# Nanobody substitutions against a Thiothrix protein

The nanobody covers a surface of strands and neighbouring loops on its target, a gamma-butyrobetaine hydroxylase-like N-terminal domain-containing protein from Thiothrix. This surface offers an exposed strand edge, nonpolar patches and acidic side chains.

Target sequence: MQYAPTVRFEMTPIDITLNQKTRELLITWPGDEVHALSCEYLRVNSPSAEVRGHGPGQEKLQIGKEDVNIKGIEPVGHYAVQLTFDDNHDSGIYDWNLLYDLGKNMEQYWAEYLAKLEAAGYQRKAPGQVI

Starting nanobody (VHH): QVQLVESGGGLVQAGGSLRLSCAASGFTSAIVRMAWYRQAPGKQRELVAAIFIDGIPTYADFVKGRFTISRGNAKNTVYLQMNSLSVEDTAVYYCATILRLAEYHMRIYWGQGTQVTVSS

A model of the two together, with the target as the first chain:
Amino acid sequence: MQYAPTVRFEMTPIDITLNQKTRELLITWPGDEVHALSCEYLRVNSPSAEVRGHGPGQEKLQIGKEDVNIKGIEPVGHYAVQLTFDDNHDSGIYDWNLLYDLGKNMEQYWAEYLAKLEAAGYQRKAPGQVI
Amino acid sequence: QVQLVESGGGLVQAGGSLRLSCAASGFTSAIVRMAWYRQAPGKQRELVAAIFIDGIPTYADFVKGRFTISRGNAKNTVYLQMNSLSVEDTAVYYCATILRLAEYHMRIYWGQGTQVTVSS
Repeated sequence: MQYAPTVRFEMTPIDITLNQKTRELLITWPGDEVHALSCEYLRVNSPSAEVRGHGPGQEKLQIGKEDVNIKGIEPVGHYAVQLTFDDNHDSGIYDWNLLYDLGKNMEQYWAEYLAKLEAAGYQRKAPGQVI
Repeated sequence: QVQLVESGGGLVQAGGSLRLSCAASGFTSAIVRMAWYRQAPGKQRELVAAIFIDGIPTYADFVKGRFTISRGNAKNTVYLQMNSLSVEDTAVYYCATILRLAEYHMRIYWGQGTQVTVSS
């Protein structure tokens, strides 16, 4: 049995910047820790019920999100942002703890997402490939 | 240039009160949120209280009921009324603000801090 005590600290970002050309949300955290979170990664990990369902095991695999961008960033409450994507998904409220976790564990979570896509038979297109 | 200037810190006996002030200037962008943080020696900086431009406050669990955050009439000033102070409240208190610098760019700025010392 795995036992991992949780220590909760409220992290507040220093800077939040969207690069719309690269479709990355850049977040600078205290101690000069910088996370670059792709819009696709944020979209497929949205904390909304549309993505997460209503309980464990009800998560809905998101496909076809390679080219999504963010078109709105609004602080909500005192500890979160609402992200509006250009596919009109706007029901995700990303609190600071979630954003930090997503950035900190991005390599692991992205690999897990790609494995789920492969298992479902979906082949990702190259991001931003148009000509 | 963005400046946050804290004032109102000092030495106070346990059970006493202080009122901190922070004035923000040097910006052309809308203030999204103003907040107070504190840092005791050897500890991480922690949120004390925050207030959005709409006036709705939030407090850390350890300070609810003792402290009150409010905004001044000019909306570029924030106050922290601190009552029933104890030795554990001894720290440097920092004012912080979130500015929207552009549609897709937000930044948090910090003041230089004001010392609060609570003696037993």

Numbering runs sequentially along each chain, without an antibody scheme. At the start, residues 104, 106 and 108 of the binder's third binding loop, CDR3, form backbone hydrogen bonds with target L18, I16 and I14. All structures and effects on binding described here are computed, and none is measured in a laboratory. Each round modifies the working design, the best one so far, and is compared with it.

1. What does H105N, in CDR3, do to the starting design?

Result: It is predicted to diminish binding. Binder H105 hydrogen-bonds to target D15 and T17, whereas the asparagine variant cannot be placed reliably on the target. Asparagine is also polar, but it may be too short to bridge both partners. H105 stays.

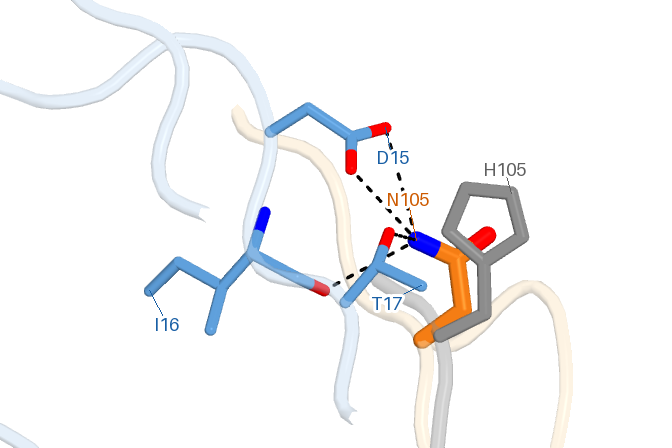
H105N is shown with the old side chain in gray, the new one in orange, and target D15, I16 and T17 in blue. These views use one predicted model apiece and draw its polar contacts as dashes; some don't hold up in repeat predictions, and the text doesn't count them.

2. How do the CDR3 substitutions R100K and I108L fare together?

Result: Predicted binding is about the same. Like arginine, lysine forms a salt bridge with target E74 and a hydrogen bond to the backbone of target I73. Binder L108 keeps the backbone bond and packing with target I14, though it loses target P13. The pair is not carried forward.

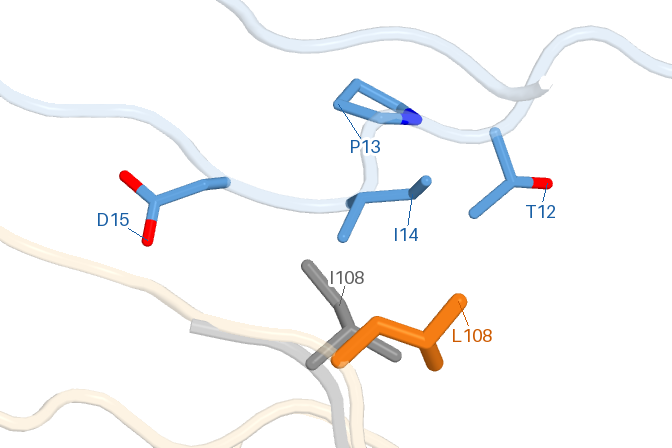
I108L is shown beside target T12, P13, I14 and D15.

3. What happens when R100L puts a nonpolar side chain in CDR3?

Result: The variant is a far poorer predicted binder, with no dependable docking arrangement. Leucine's side chain can neither pair with the charge of target E74 nor donate a hydrogen bond to target I73, which probably accounts for the loss.

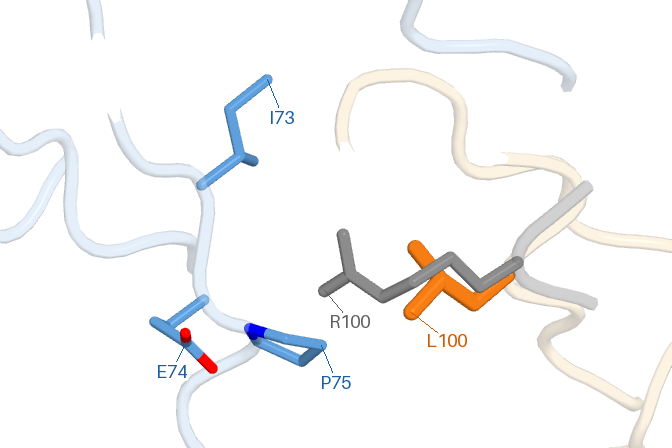
R100L is shown beside target I73, E74 and P75.

4. How does R100Q, a neutral polar substitution at that position, compare with the working design?

Result: It is predicted to impair binding, and the modelled complex is too uncertain for contacts to be read. Glutamine can donate hydrogen bonds but cannot form a salt bridge. Together with the lysine and leucine variants, this suggests that positive charge opposite target E74 matters. Binder R100 stays.

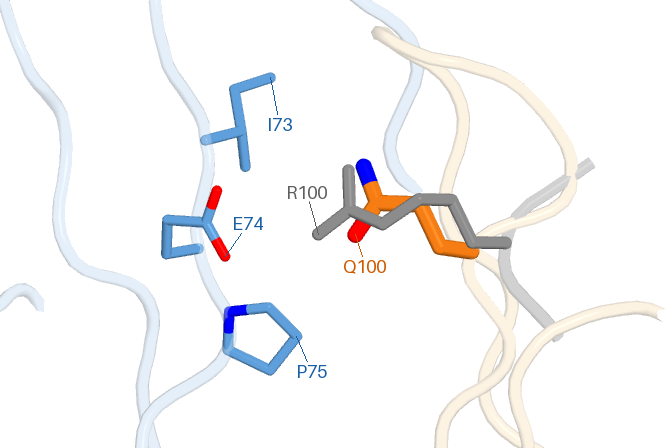
R100Q appears with target I73, E74 and P75.

5. What is the effect of R107S, further along CDR3?

Result: Binding is predicted to diminish. Binder R107 forms a salt bridge with target D15, and the serine variant has no trustworthy placement. A plausible reason is that serine is too short to engage that aspartate well. The starting sequence remains the working design.

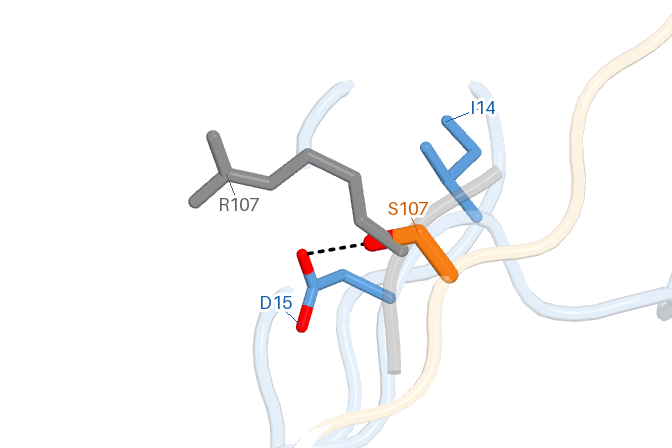
R107S is shown beside target I14 and D15.

6. What follows from M106L, an exchange of nonpolar residues in CDR3?

Result: It is predicted to boost binding greatly. Both residues form a backbone bond with target I16, but methionine rests against target I16 and P75, and leucine against I73 and P75. The binder shifts: its R33 now packs against target P75 and H78, and its A35 against H78, while its V32 leaves P75. The shorter, branched leucine may let the surfaces fit more closely. M106L joins the working design.

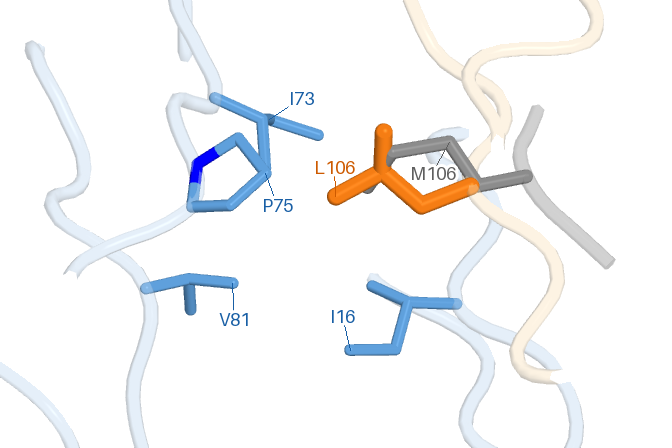
M106L is shown among target I16, I73, P75 and V81.

7. How does the design respond to I98V, near the beginning of CDR3?

Result: It becomes a much poorer predicted binder. Binder I98 touches target P75, H78 and W96, whereas valine, one carbon smaller, makes no consistent contact. Framework contacts with target R8 and F9 also disappear, although binder Y104 gains target I73. Isoleucine's extra reach seems to help seat the binder, and it is retained.

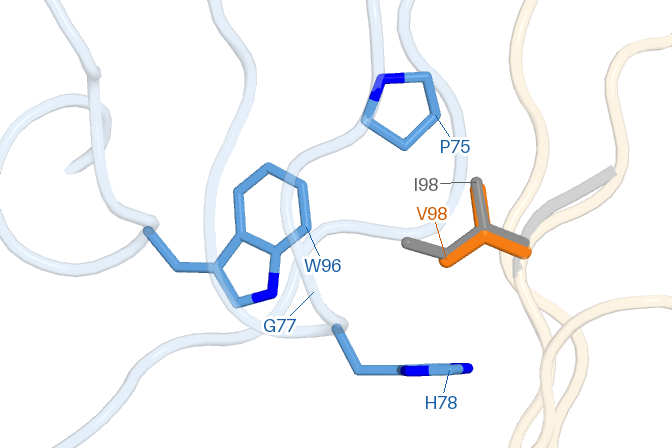
I98V is shown beside target P75, G77, H78 and W96.

8. What does the CDR3 substitution Y104R do?

Result: It is predicted to impair binding severely. Binder Y104 lies against target L18, Q20 and K71, hydrogen-bonding to Q20 and to the backbones of the other two. With arginine, no reliable complex emerges. A flexible, charged chain probably replaces the flat ring poorly, so tyrosine stays.

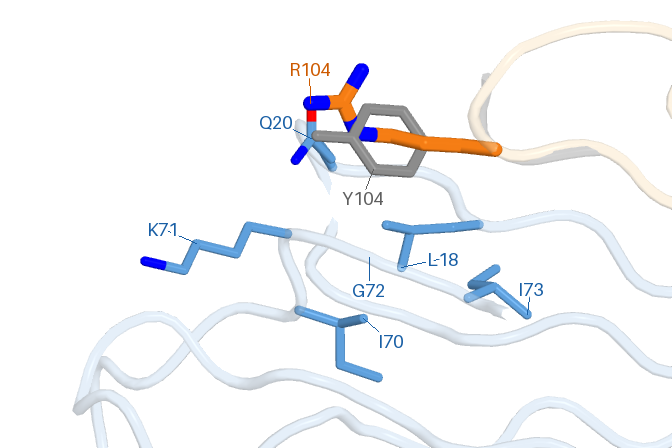
Y104R appears with target L18, Q20, K71 and I73.

9. What comes of combining Y104H and R107N in CDR3?

Result: The pair is predicted to diminish binding. Binder H104 still lies against target L18 and Q20, but loses K71 and the hydrogen bond to Q20. Binder N107 trades packing and a salt bridge for hydrogen bonds to target D15 and the I14 backbone. Binder Q44 also leaves target R8. Either substitution could be responsible, and neither is kept.

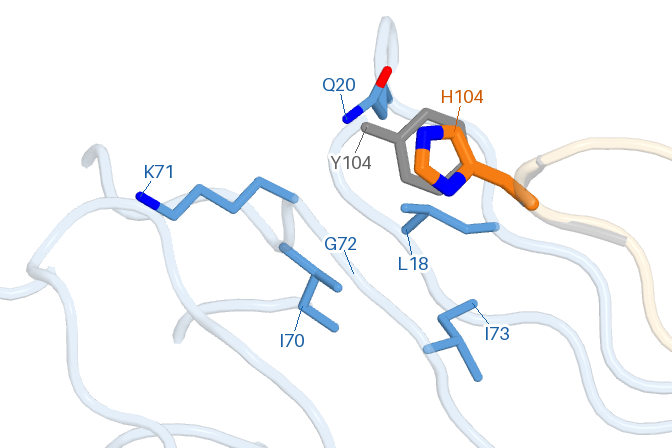
Y104H is shown beside target L18, Q20, K71 and I73.

10. How does Y104V, with its branched nonpolar side chain, fare?

Result: A far poorer predicted binder results. Valine preserves the backbone bond and packing with target L18 but loses Q20 and K71. New packing between binder H105 and target T17 evidently does not compensate. Backbone pairing alone seems insufficient here, and the working design is unchanged.

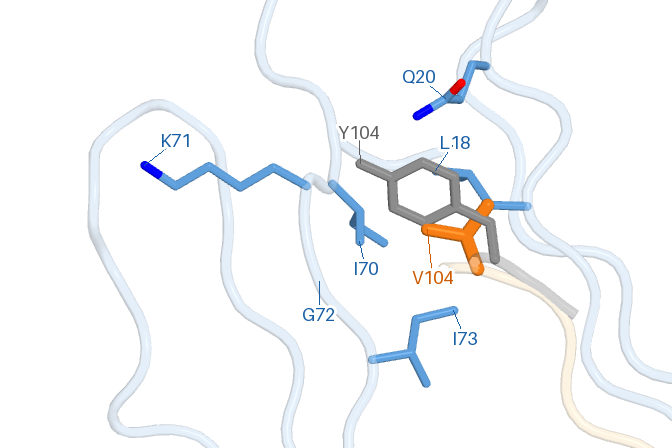
Y104V is shown near target L18, Q20, K71 and I73.

11. What happens when Y104F accompanies I108L in CDR3?

Result: Together they are predicted to impair binding. Phenylalanine covers target L18, Q20, K71 and I73, but without a hydroxyl it loses the hydrogen bonds to Q20 and K71. Binder L108 keeps its backbone bond and touches target P13, yet stops packing against I14 and I16. The two costs cannot be separated here, and the pair is set aside.

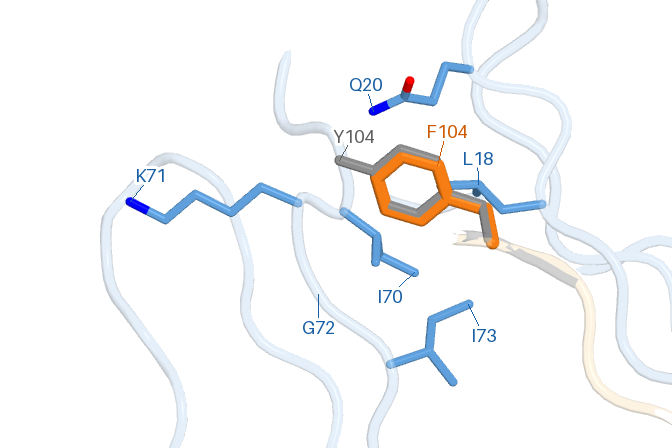
Y104F is shown beside target L18, Q20, K71 and I73.

12. What is the effect of I108Q alone?

Result: The variant is a poorer predicted binder. Glutamine retains the backbone bond and packing with target I14 but loses P13 and I16, suggesting that this patch prefers a branched nonpolar group. The binder also shifts, giving up the packing of its R33 and A35 while its V32 gains target P75 and its Y104 gains target I73. Isoleucine stays.

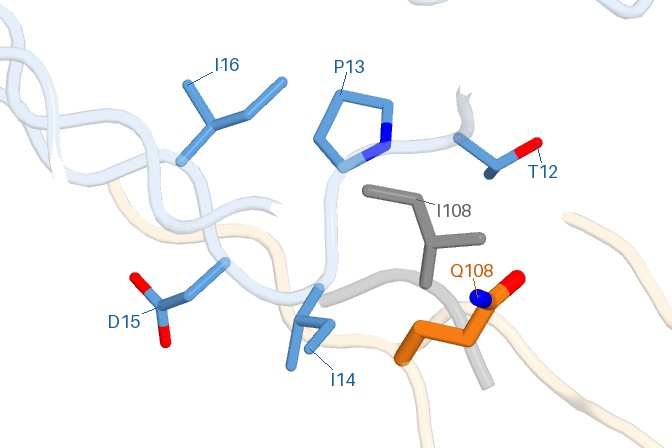
I108Q appears alongside target residues T12 through I16.

13. What does R107H do in CDR3?

Result: It is predicted to improve binding. Histidine keeps arginine's packing against target I14 and D15, replaces the D15 salt bridge with a hydrogen bond, and adds one to the I14 backbone. Binder R33 also gains a hydrogen bond to the backbone of target G77. Packing combined with a polar link may be what counts, since the earlier asparagine supplies only the links. R107H is carried forward.

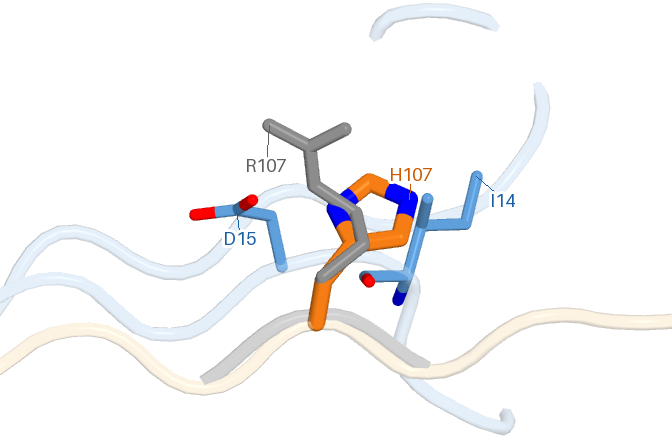
R107H is shown beside target I14 and D15.

14. How does L106A, in CDR3, affect the working design?

Result: Binding is predicted to diminish. Leucine pairs with the backbone of target I16 and nestles against I73 and P75. The alanine variant docks differently, with that residue pairing with and touching target V34. A methyl group is probably too small to anchor the loop at its original site, so leucine remains.

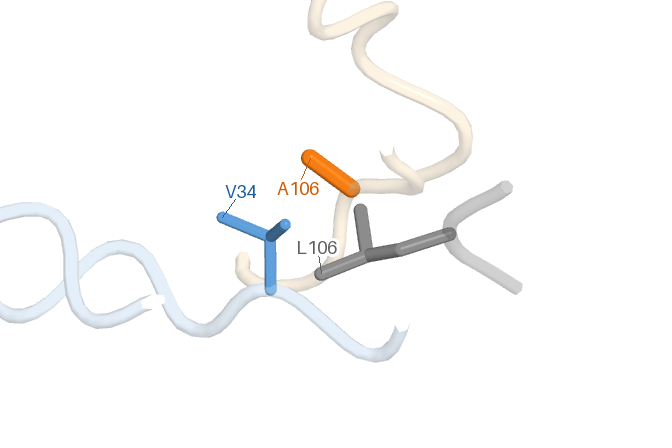
L106A is shown beside target V34, with the old binder superimposed on the new pose.

15. What happens with R33E in CDR1 and F52N in CDR2?

Result: The combination is a better predicted binder. Binder R33 touches target H78 and bonds to the G77 backbone; glutamate lies against target P75, G77 and H78 and bonds to the backbones of the last two. Binder F52 only grazes target G77, and asparagine makes no lasting contact. In the framework, Y37 gains hydrogen bonds to target H78 and W96, and L47 packs against target V7, while binder Q44 loses target E10 and binder D61 loses target A4 and P5. A carboxylate may suit the target loop's backbone NH groups, but neither substitution is tested alone. Both join the working design.

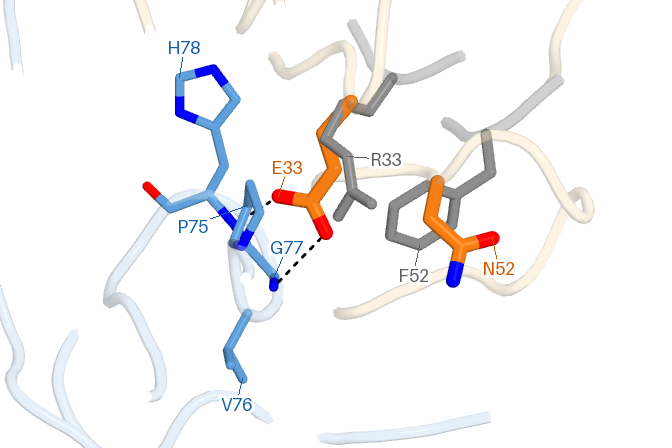
R33E and F52N are shown with target P75, V76, G77 and H78.

16. What does H107R, returning arginine to CDR3, do in this setting?

Result: Predicted binding is essentially unchanged. Arginine restores the salt bridge with target D15 and keeps the packing against I14 and D15, but drops the hydrogen bond to the I14 backbone. The contacts do not explain why histidine's earlier advantage is absent here. The working design keeps H107.

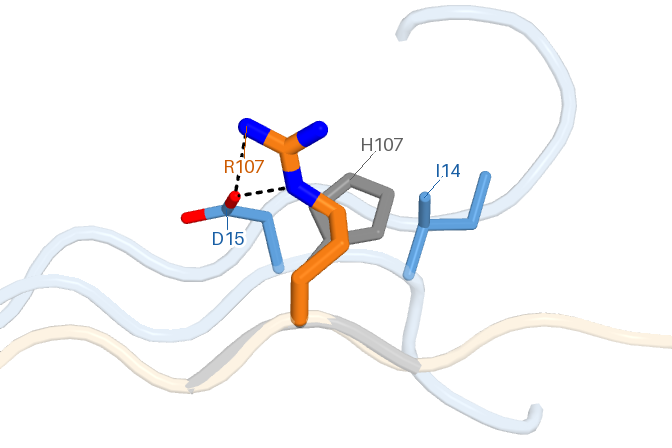
H107R appears with target I14 and D15.

17. How do Y59F in CDR2 and Y104F in CDR3 fare together?

Result: They leave predicted binding about level. Binder F59 retains packing with target M1 and Y3 and backbone bonds with Q2 and A4, although binder P57 and T58 lose contacts nearby. Binder F104 keeps its ring contacts but loses the hydrogen bonds to target Q20 and K71. Both hydroxyls thus appear dispensable in this setting. Neither substitution is adopted.

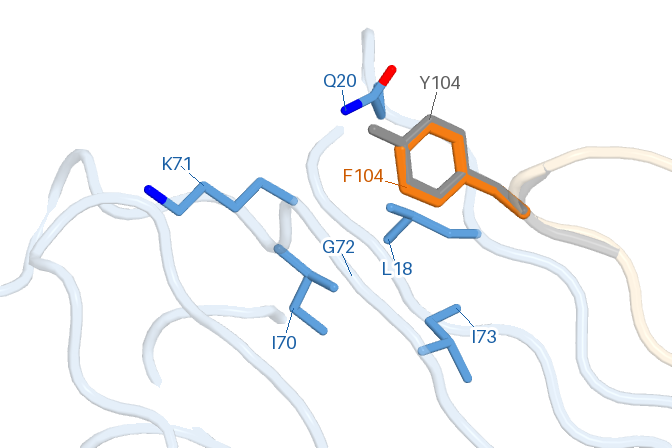
Y104F appears with target L18, Q20, K71 and I73.

18. What follows from E33Q in CDR1 together with H107R in CDR3?

Result: The pair is predicted to impair binding. Binder Q33 still touches target G77 and H78 but loses the hydrogen bonds to their backbones and the packing against P75. Arginine behaves as in round 16. Binder A96 and T97 gain contacts with target H78, and binder I108 with target I16, without offsetting the loss. Because H107R alone changes little, E33Q is the likely cause, perhaps because an amide accepts hydrogen bonds less strongly than a carboxylate. The pair is not kept.

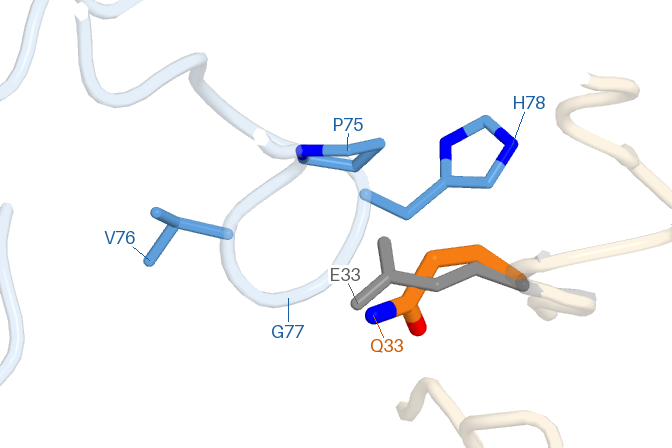
E33Q is shown beside target P75, V76, G77 and H78.

The best design overall comes from round 15. It carries R33E, F52N, M106L and R107H, has a confidently modelled interface, and is a far better predicted binder than the start.

Final sequence: QVQLVESGGGLVQAGGSLRLSCAASGFTSAIVEMAWYRQAPGKQRELVAAINIDGIPTYADFVKGRFTISRGNAKNTVYLQMNSLSVEDTAVYYCATILRLAEYHLHIYWGQGTQVTVSS

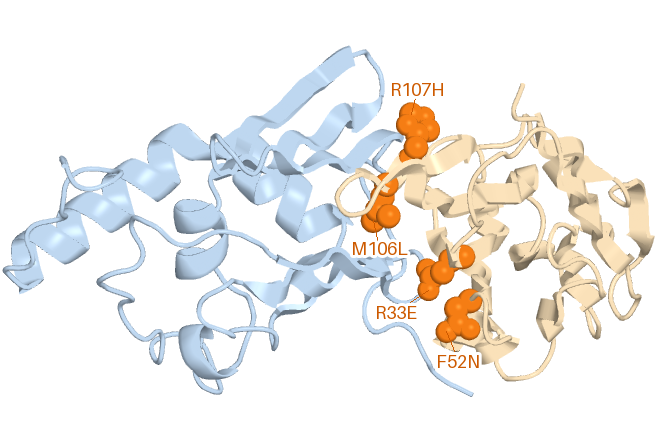
The whole final complex is shown with the target in pale blue, the binder in pale orange, and the side chains that differ from the start as orange spheres.

For this target, the predictions favor a CDR3 that pairs with the strand running from target I14 to L18. Along that loop, they favor a large aromatic ring at 104, histidine at 105, leucine at 106 and isoleucine at 108. Binder position 107 accepts histidine or arginine, each of which both packs against and bonds to target D15. Binder position 100 does best with a positive charge facing target E74.

Around target P75 to H78, the predictions favor isoleucine at binder position 98 and glutamate at 33, the latter tested only alongside N52. Binder Y37, R45 to L47 and P57 to Y59 extend the modelled interface along the target's N-terminal segment, though their preferences are largely untested. The changes to avoid in the binder, on these predictions, are removing the charge at 33 or 100, shrinking I98 or L106, placing asparagine at 105 or serine at 107, giving up the ring at 104, and making 108 polar.